Q: A glutamate on one strand of the target faces two binder arginines at once. The target is a DUF2283 domain-containing protein from Methanosphaera, and the binder is a 78-residue minibinder.

Target sequence: MDKYDYDIDVDAFVLRKSEYNYAYSIDITSEIIIDVDDKKNLIGIEFLDASKVLNVNPEVLVRPKKIIAEIKSRNDGINLIMKFEFDNLIREIDTPISTMFNNNEALIVTE

Starting binder: SPELKREFATMLGMANRNLASVEASNIEGKPELVGQIKGLIAFIESIDDPTQDQVDYAKKAARMLIRANRIFNIIAAQ

Folding the sequences together gives this model.
């Protein structure tokens, strides 16, 4: 089961595999960091300045209903796609990334 | 500016809390992480009137060191 943790004091959350065989990280943007294992599987995603990046109040990030993160290959590149479901609102991220990963399935956290 | 000084004080608090967390833990690589956090604290404390660039650097550094501590703690628990 994938894990989610939001640290309200630093306004950062991590979404990660429960088995976390960390090897290295890739900065996607100044606020989005991906963690990778030694087999080039995506095992974690961290958002810095998370409430600002998602344009929500920090208390909304404490109890998300559902978060899905995927890596999608498109004709013009590879993108990180995320959907965040909160009580009465949805936020989406669609950002280019420079590399593909060996795992096609994303990280999924539900309430 | 007063805003930049307040941001620096926030970063100093984050770094000090992170240092306390690292020093209380038994993670491998602790002396290196402790040194990096102490280096950041010294950097912040040496500057009375920070520029925006100095605040941006301190903010990124403080967050990355908190992240490093979290990663080491997860690995140690496995």
């Amino acid at each position: 089961m994938d894990k989610y943790d939001y640290d309200i004091d630093v306004d950062a959350f991590v979404l990660r595999k429960s088995e976390y065989n960390y090897a290295y990280s890739i900065d996607i943007t100044s606020e989005i960091i991906i963690d990778v294992d030694d087999k080039k599987n995506l095992i974690g995603i961290e958002f810095l300045d998370a409430s600002k990046v998602l344009n929500v109040n920090p208390e909304v990030l404490v109890r998300p209903k559902k978060i899905i993160a995927e890596i999608k290959s498109r004709n013009d590149g590879i993108n990180l796609i995320m959907k965040f479901e909160f009580d009465n609102l949805i936020r989406e991220i669609d950002t280019p990334i420079s590399t593909m990963f060996n795992n096609n399935e994303a990280l999924i956290v539900t309430e | 500016s007063p805003e930049l000084k307040r941001e620096f004080a926030t970063m100093l608090g984050m770094a000090n809390r992170n240092l306390a967390s690292v020093e209380a833990s038994n993670i491998e690589g602790k002396p290196e992480l402790v040194g990096q956090i102490k280096g950041l604290i010294a950097f912040i404390e040496s500057i009375d009137d920070p520029t925006q660039d100095q605040v941006d650097y301190a903010k990124k550094a403080a967050r990355m060191l908190i992240r490093a501590n979290r990663i080491f703690n997860i690995i140690a628990a496995q």

How do they fit together?

A: That glutamate is the target's E46, and the arginines are R67 and R70 on the binder's helix 3. This helix also reaches target Y20, Y22, I33 and D49, while binder M14 on helix 1 rests against target V10. Every structure and outcome here is computed, with no experimental confirmation. Each candidate carries swaps in the binder and is compared with the baseline, the best design so far.

Q: What comes of K to R at position 59 with R to A at position 63, both on helix 3?

A: The modelled interface improves, and this becomes the baseline. Binder K59 has no steady contact, whereas R59 lies against target V10, despite the like charge of target K52 nearby. Position 63 trades a salt bridge with target D49 for contact with V10. The pose shifts, bringing more of helix 1 against target D9 and V10. Neither swap can be credited alone.

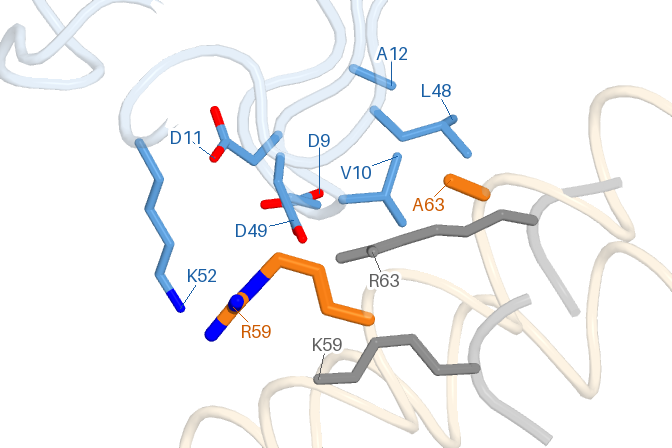
K to R at position 59 and R to A at position 63 near target V10, D49 and K52, with old side chains gray, new ones orange and target residues blue. Dashes in these pictures mark polar contacts in a single prediction; the text counts only contacts that most of the models share.

Q: And A to I at position 63?

A: It is computed to be unfavorable, so A63 stays. Isoleucine reaches target L48 as well as V10, but the pose shifts and helix 1 loses contacts with target D9 and V10. A small side chain probably lets that loop sit closer.

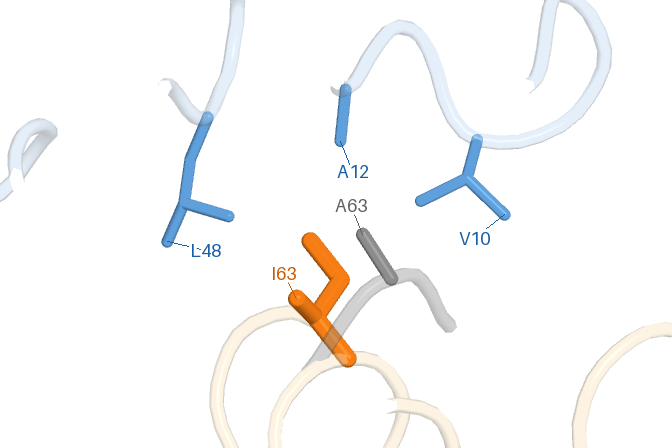
A to I at position 63, with target V10, A12 and L48.

Q: What about R to Q at position 59 with Q to M at position 78, the binder's last residue?

A: The modelled interface deteriorates sharply. Q59 keeps touching target V10 and hydrogen bonds to the backbone of target D9, but has no positive charge. M78 gives up a hydrogen bond to the backbone of target Y22 and only grazes that loop. Either loss could matter.

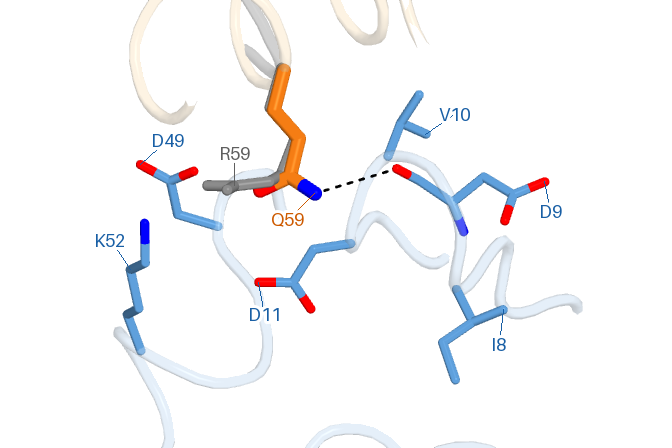
R to Q at position 59, with target D9, V10 and D49.

Q: Does F to M at position 8, on helix 1, make a difference?

A: The prediction is essentially unchanged, and the baseline keeps F8. Neither side chain has a lasting contact with the target.

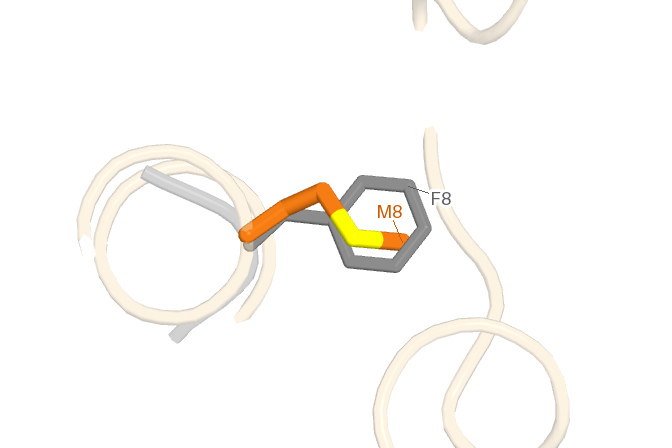
F to M at position 8, with no target residue close enough to draw.

Q: How does K to Y at position 60, on helix 3, fare?

A: This candidate is computed to be unfavorable. Tyrosine keeps the lysine's contact with target L48 but loses its salt bridge to target E31. The contacts leave open whether the lost charge or the bulky ring is responsible.

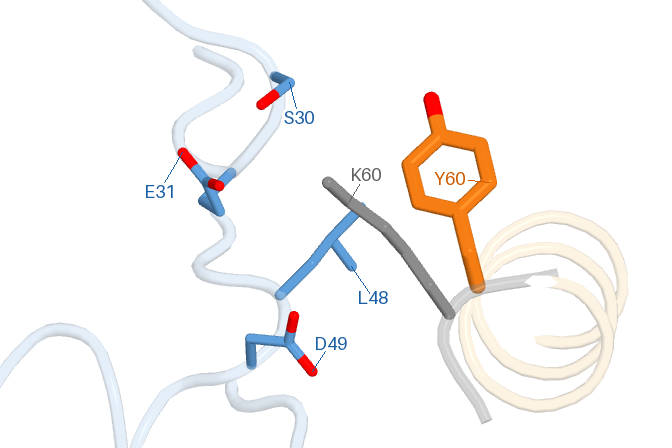
K to Y at position 60, with target E31, L48 and D49.

Q: What does R to H at position 59 do?

A: The modelled interface deteriorates. Histidine hydrogen bonds to target D49 and the backbone of target V10, yet binder T10 and M11 lose their contacts, and binder D56 loses a salt bridge with target K52. The new bonds apparently cannot replace a long, positive side chain.

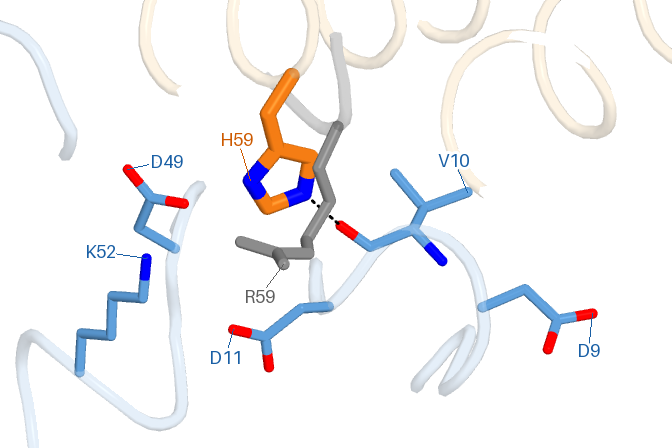
R to H at position 59, with target V10, D49 and K52.

Q: And R to E at position 59?

A: That swap is computed to be unfavorable too. Glutamate leaves target V10 and puts a negative charge beside target D49, which probably repels it. Helix 1 also loses contacts with target D9 and V10.

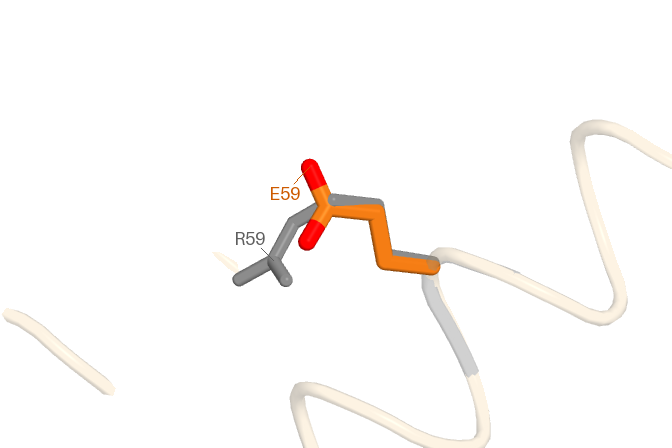
R to E at position 59, with the old binder laid onto the new pose and no target residue drawn.

Q: What happens with R to N at position 67?

A: The modelled interface deteriorates severely. R67 forms salt bridges with target D35 and E46, hydrogen bonds to target S25 and lies against target I33. With asparagine, the binder cannot be placed reliably, presumably because a short, neutral side chain cannot span that network.

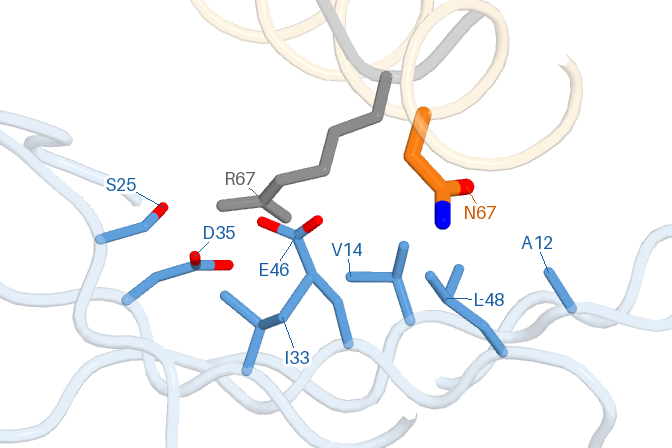
R to N at position 67, with target S25, I33, D35 and E46.

Q: Suppose F to M at position 8 comes with M to L at position 11?

A: The pair is computed to be favorable, and both swaps enter the baseline. Position 8 still has no steady contact. M11 rests on target V10, while L11 only brushes target D9 and V10. Since the swap at 8 is neutral alone, leucine is the likelier cause, though the contacts do not explain the gain.

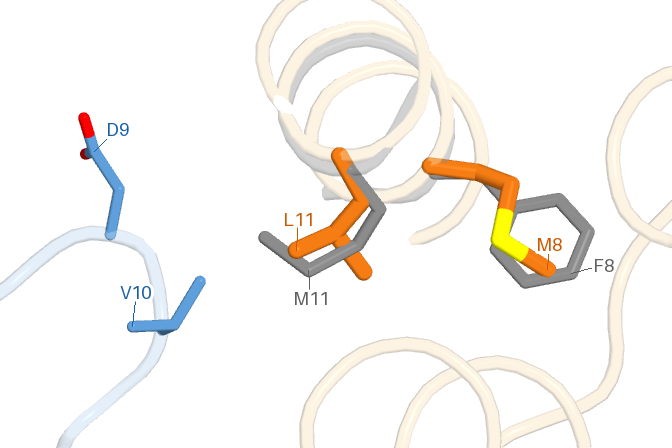
F to M at position 8 and M to L at position 11, with target D9 and V10.

Q: How about R to D at position 59?

A: It is computed to be strongly unfavorable. Aspartate loses the contact with target V10 and finds no other partner. The pose shifts, separating binder T10 and M14 from target D9, and binder D56 from target K52. A short acid seems poorly suited to this largely acidic patch.

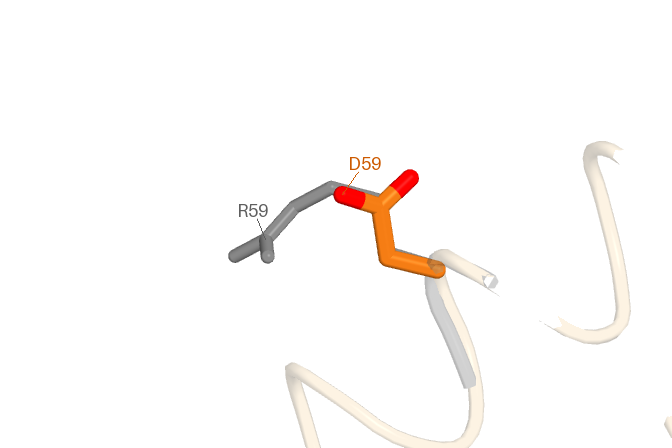
R to D at position 59, with the old binder laid onto the new pose and no target residue drawn.

Q: What follows from R to S at position 67 with I to E at position 74, late in helix 3?

A: The modelled interface deteriorates greatly, and no dependable pose emerges. The candidate removes both the arginine that bridges target D35 and E46 and the hydrophobic side chain against target Y20. Losing R67 may be enough, so the glutamate's share is unknown.

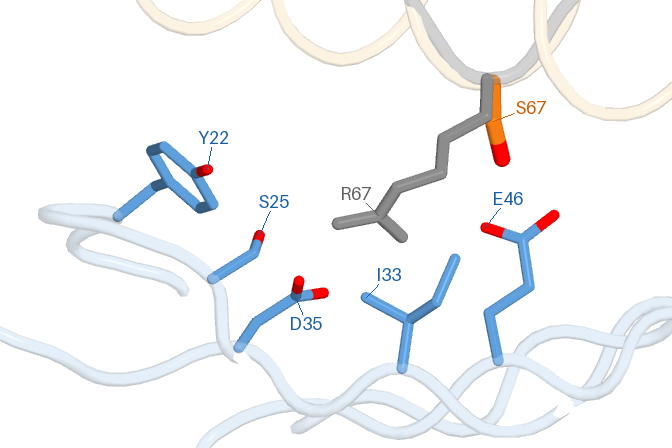
R to S at position 67, laid onto the earlier pose, with target S25, D35 and E46.

Q: And R to H at position 67 alone?

A: This is computed to be highly unfavorable, and the binder's placement is again uncertain. Histidine is shorter than arginine and mostly uncharged, so it probably cannot hold target D35 and E46 together.

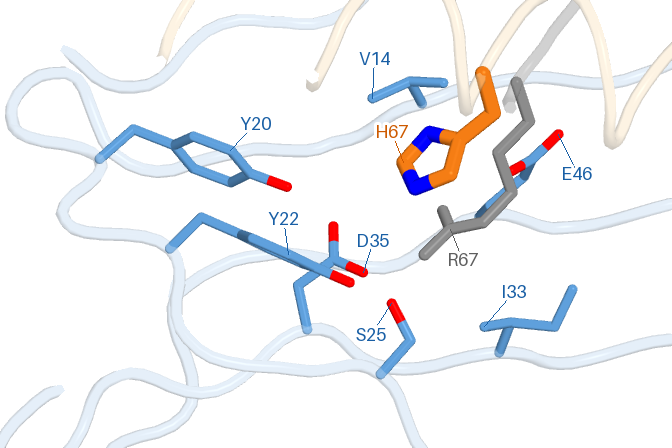
R to H at position 67, with target S25, I33, D35 and E46.

Q: What is the effect of M to A at position 14?

A: The modelled interface improves, and A14 joins the baseline. Methionine lies against target D9 and V10, whereas alanine hardly reaches V10. Meanwhile binder L11 settles on target V10, and binder R17 and R59 gain salt bridges with target D9 and D49 respectively, although binder K60 leaves target L48. Removing bulk plausibly gives the neighbors room to engage.

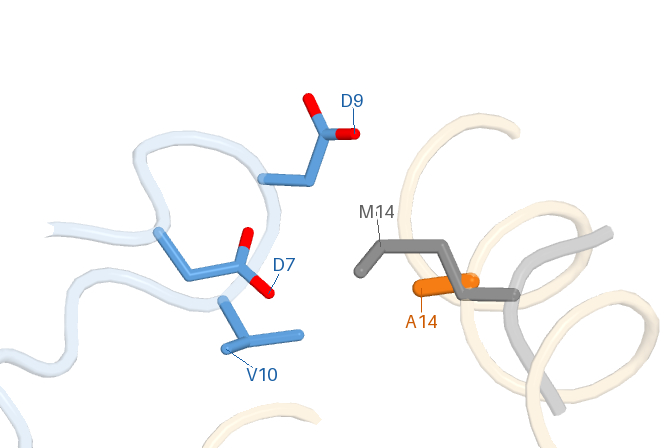
M to A at position 14, with target D7, D9 and V10.

Q: How do T to Y at position 10 and K to D at position 60 do together?

A: They are computed to be unfavorable. On helix 1, Y10 loses the threonine's contact with target D9. D60 gives up the salt bridge to target E31 and sits near the like charge of target D49. Repulsion may contribute, but the two effects cannot be separated.

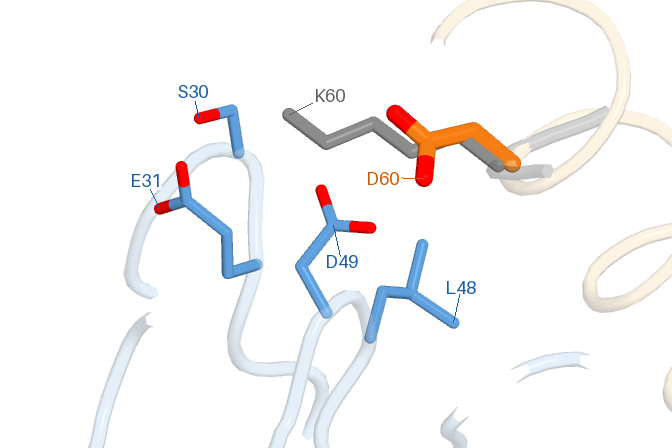
K to D at position 60, with target E31, L48 and D49.

Q: What about A to L at position 63 with I to W at position 74?

A: The modelled interface deteriorates markedly. Both residues touch more of the target, L63 adding target A12 and L48, and W74 adding target R16. However, binder L11 and R59 come off target V10, and R59 loses its bridge to target D49. Crowding at 63 would fit the isoleucine result, though tryptophan may share the blame.

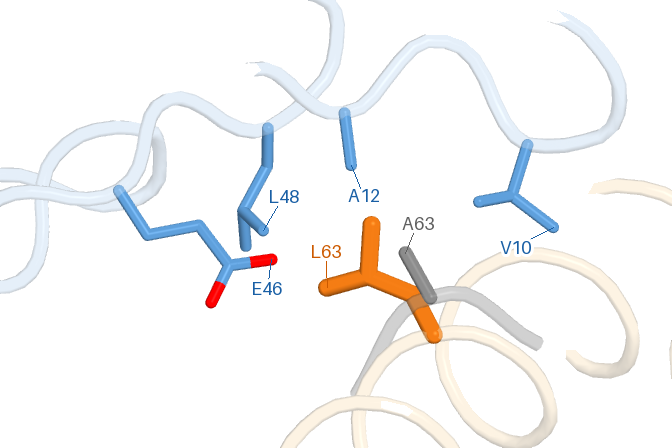
A to L at position 63, with target V10, A12 and L48.

Q: And R to K at position 59 with I to A at position 74?

A: The prediction stays about level, so the baseline stands. K59 keeps the positive charge and the contact with target V10, without the bridge to target D49. A74 still touches target Y20. Both swaps appear tolerated, unless their effects cancel.

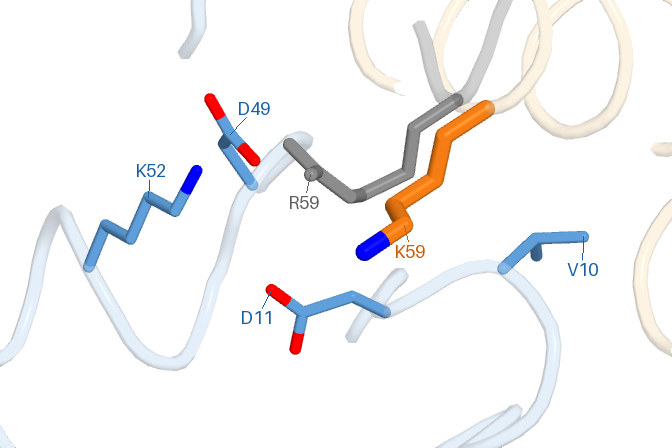
R to K at position 59, with target V10, D49 and K52.

Q: Where does K to H at position 60 with I to V at position 74 land?

A: It is computed to be roughly neutral and is not carried forward. H60 exchanges contacts with target E31 and D49 for one with target L48, and V74 stays against target Y20. The salt bridge to E31 thus looks dispensable here, so its loss alone may not explain the tyrosine result.

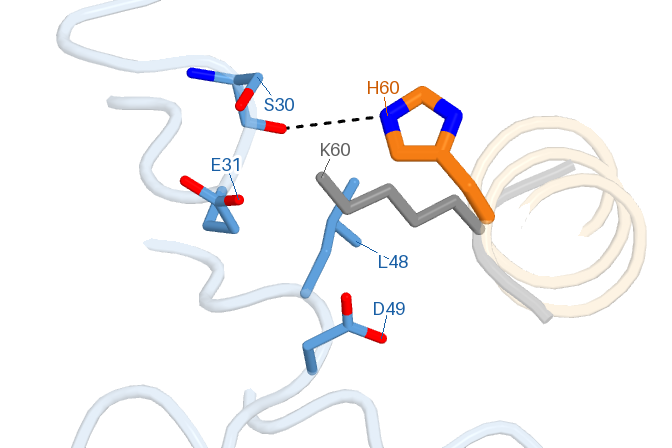
K to H at position 60, with target E31, L48 and D49.

Q: What comes of R to D at position 59 with R to V at position 67?

A: The modelled interface deteriorates steeply, leaving no trustworthy pose. The arginines that pair with target D49, D35 and E46 are both gone. The result agrees with the single swaps at these positions.

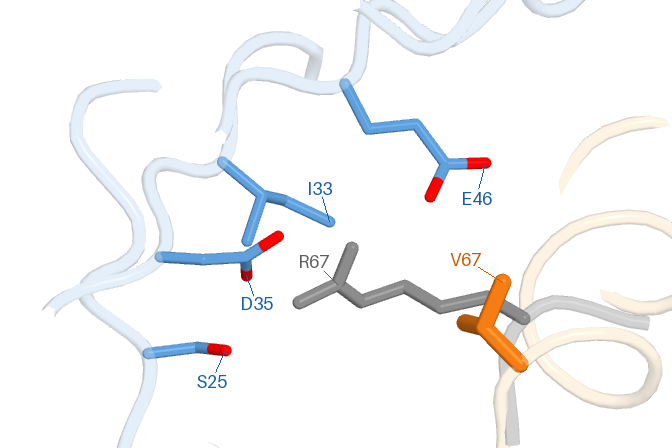
R to V at position 67, laid onto the earlier pose, with target S25, I33, D35 and E46.

Q: And I to E at position 66 with R to V at position 67?

A: This candidate is computed to be very unfavorable. The binder adopts a different pose, in which position 66 leaves target V10 for a salt bridge with target K40, and V67 meets target V36, K40 and L42. These contacts apparently do not make up for those of I66 and R67.

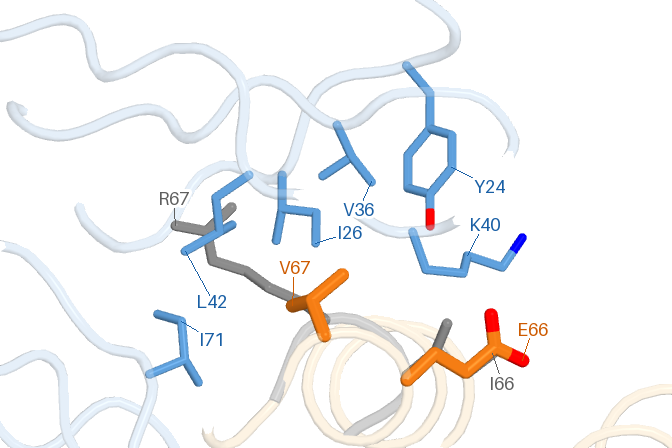
I to E at position 66 and R to V at position 67, with the old binder laid onto the new pose near target V36, K40 and L42.

Q: Which design ranks highest overall?

A: The one combining F to M at position 8, M to L at position 11, M to A at position 14, K to R at position 59 and R to A at position 63. Its modelled interface improves greatly on the start and is predicted with confidence.

Final binder: SPELKREMATLLGAANRNLASVEASNIEGKPELVGQIKGLIAFIESIDDPTQDQVDYARKAAAMLIRANRIFNIIAAQ

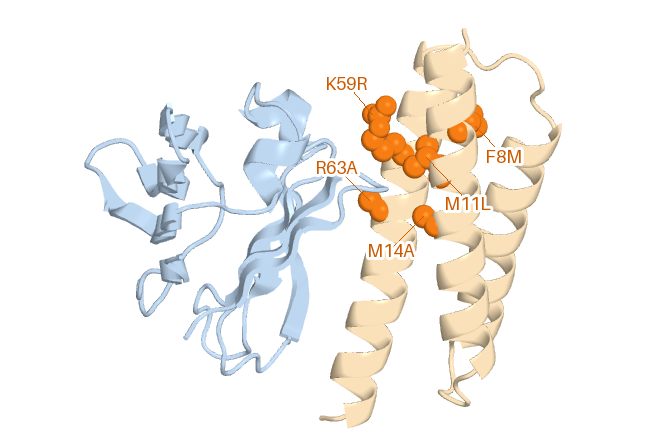
The whole final complex, with the target pale blue, the binder pale orange and side chains that differ from the start as orange spheres.

Q: What does this target want from a binder?

A: Above all, the predictions favor arginine at binder position 67, meeting target S25, I33, D35 and E46, with binder R70 also pairing with E46. Every candidate lacking R67 fares far worse. They also favor a long, positive side chain at 59, beside target V10 and D49, where arginine is retained and lysine appears tolerated.

Around the target's D9 and V10 loop, they favor alanine at binder positions 14 and 63, which seems to leave room for binder T10, L11, R17 and R59. Binder M64, I71, I74 and I75 supply hydrophobic contacts with target I33, L48, Y20 and Y22. In paired swaps, position 74 accepts smaller hydrophobic residues and position 60 accepts histidine.

The predictions argue against replacing R67, acids near target D49, tyrosine at 60 and bulk at 14 or 63. A side chain that gains contacts of its own can still cost its neighbors theirs.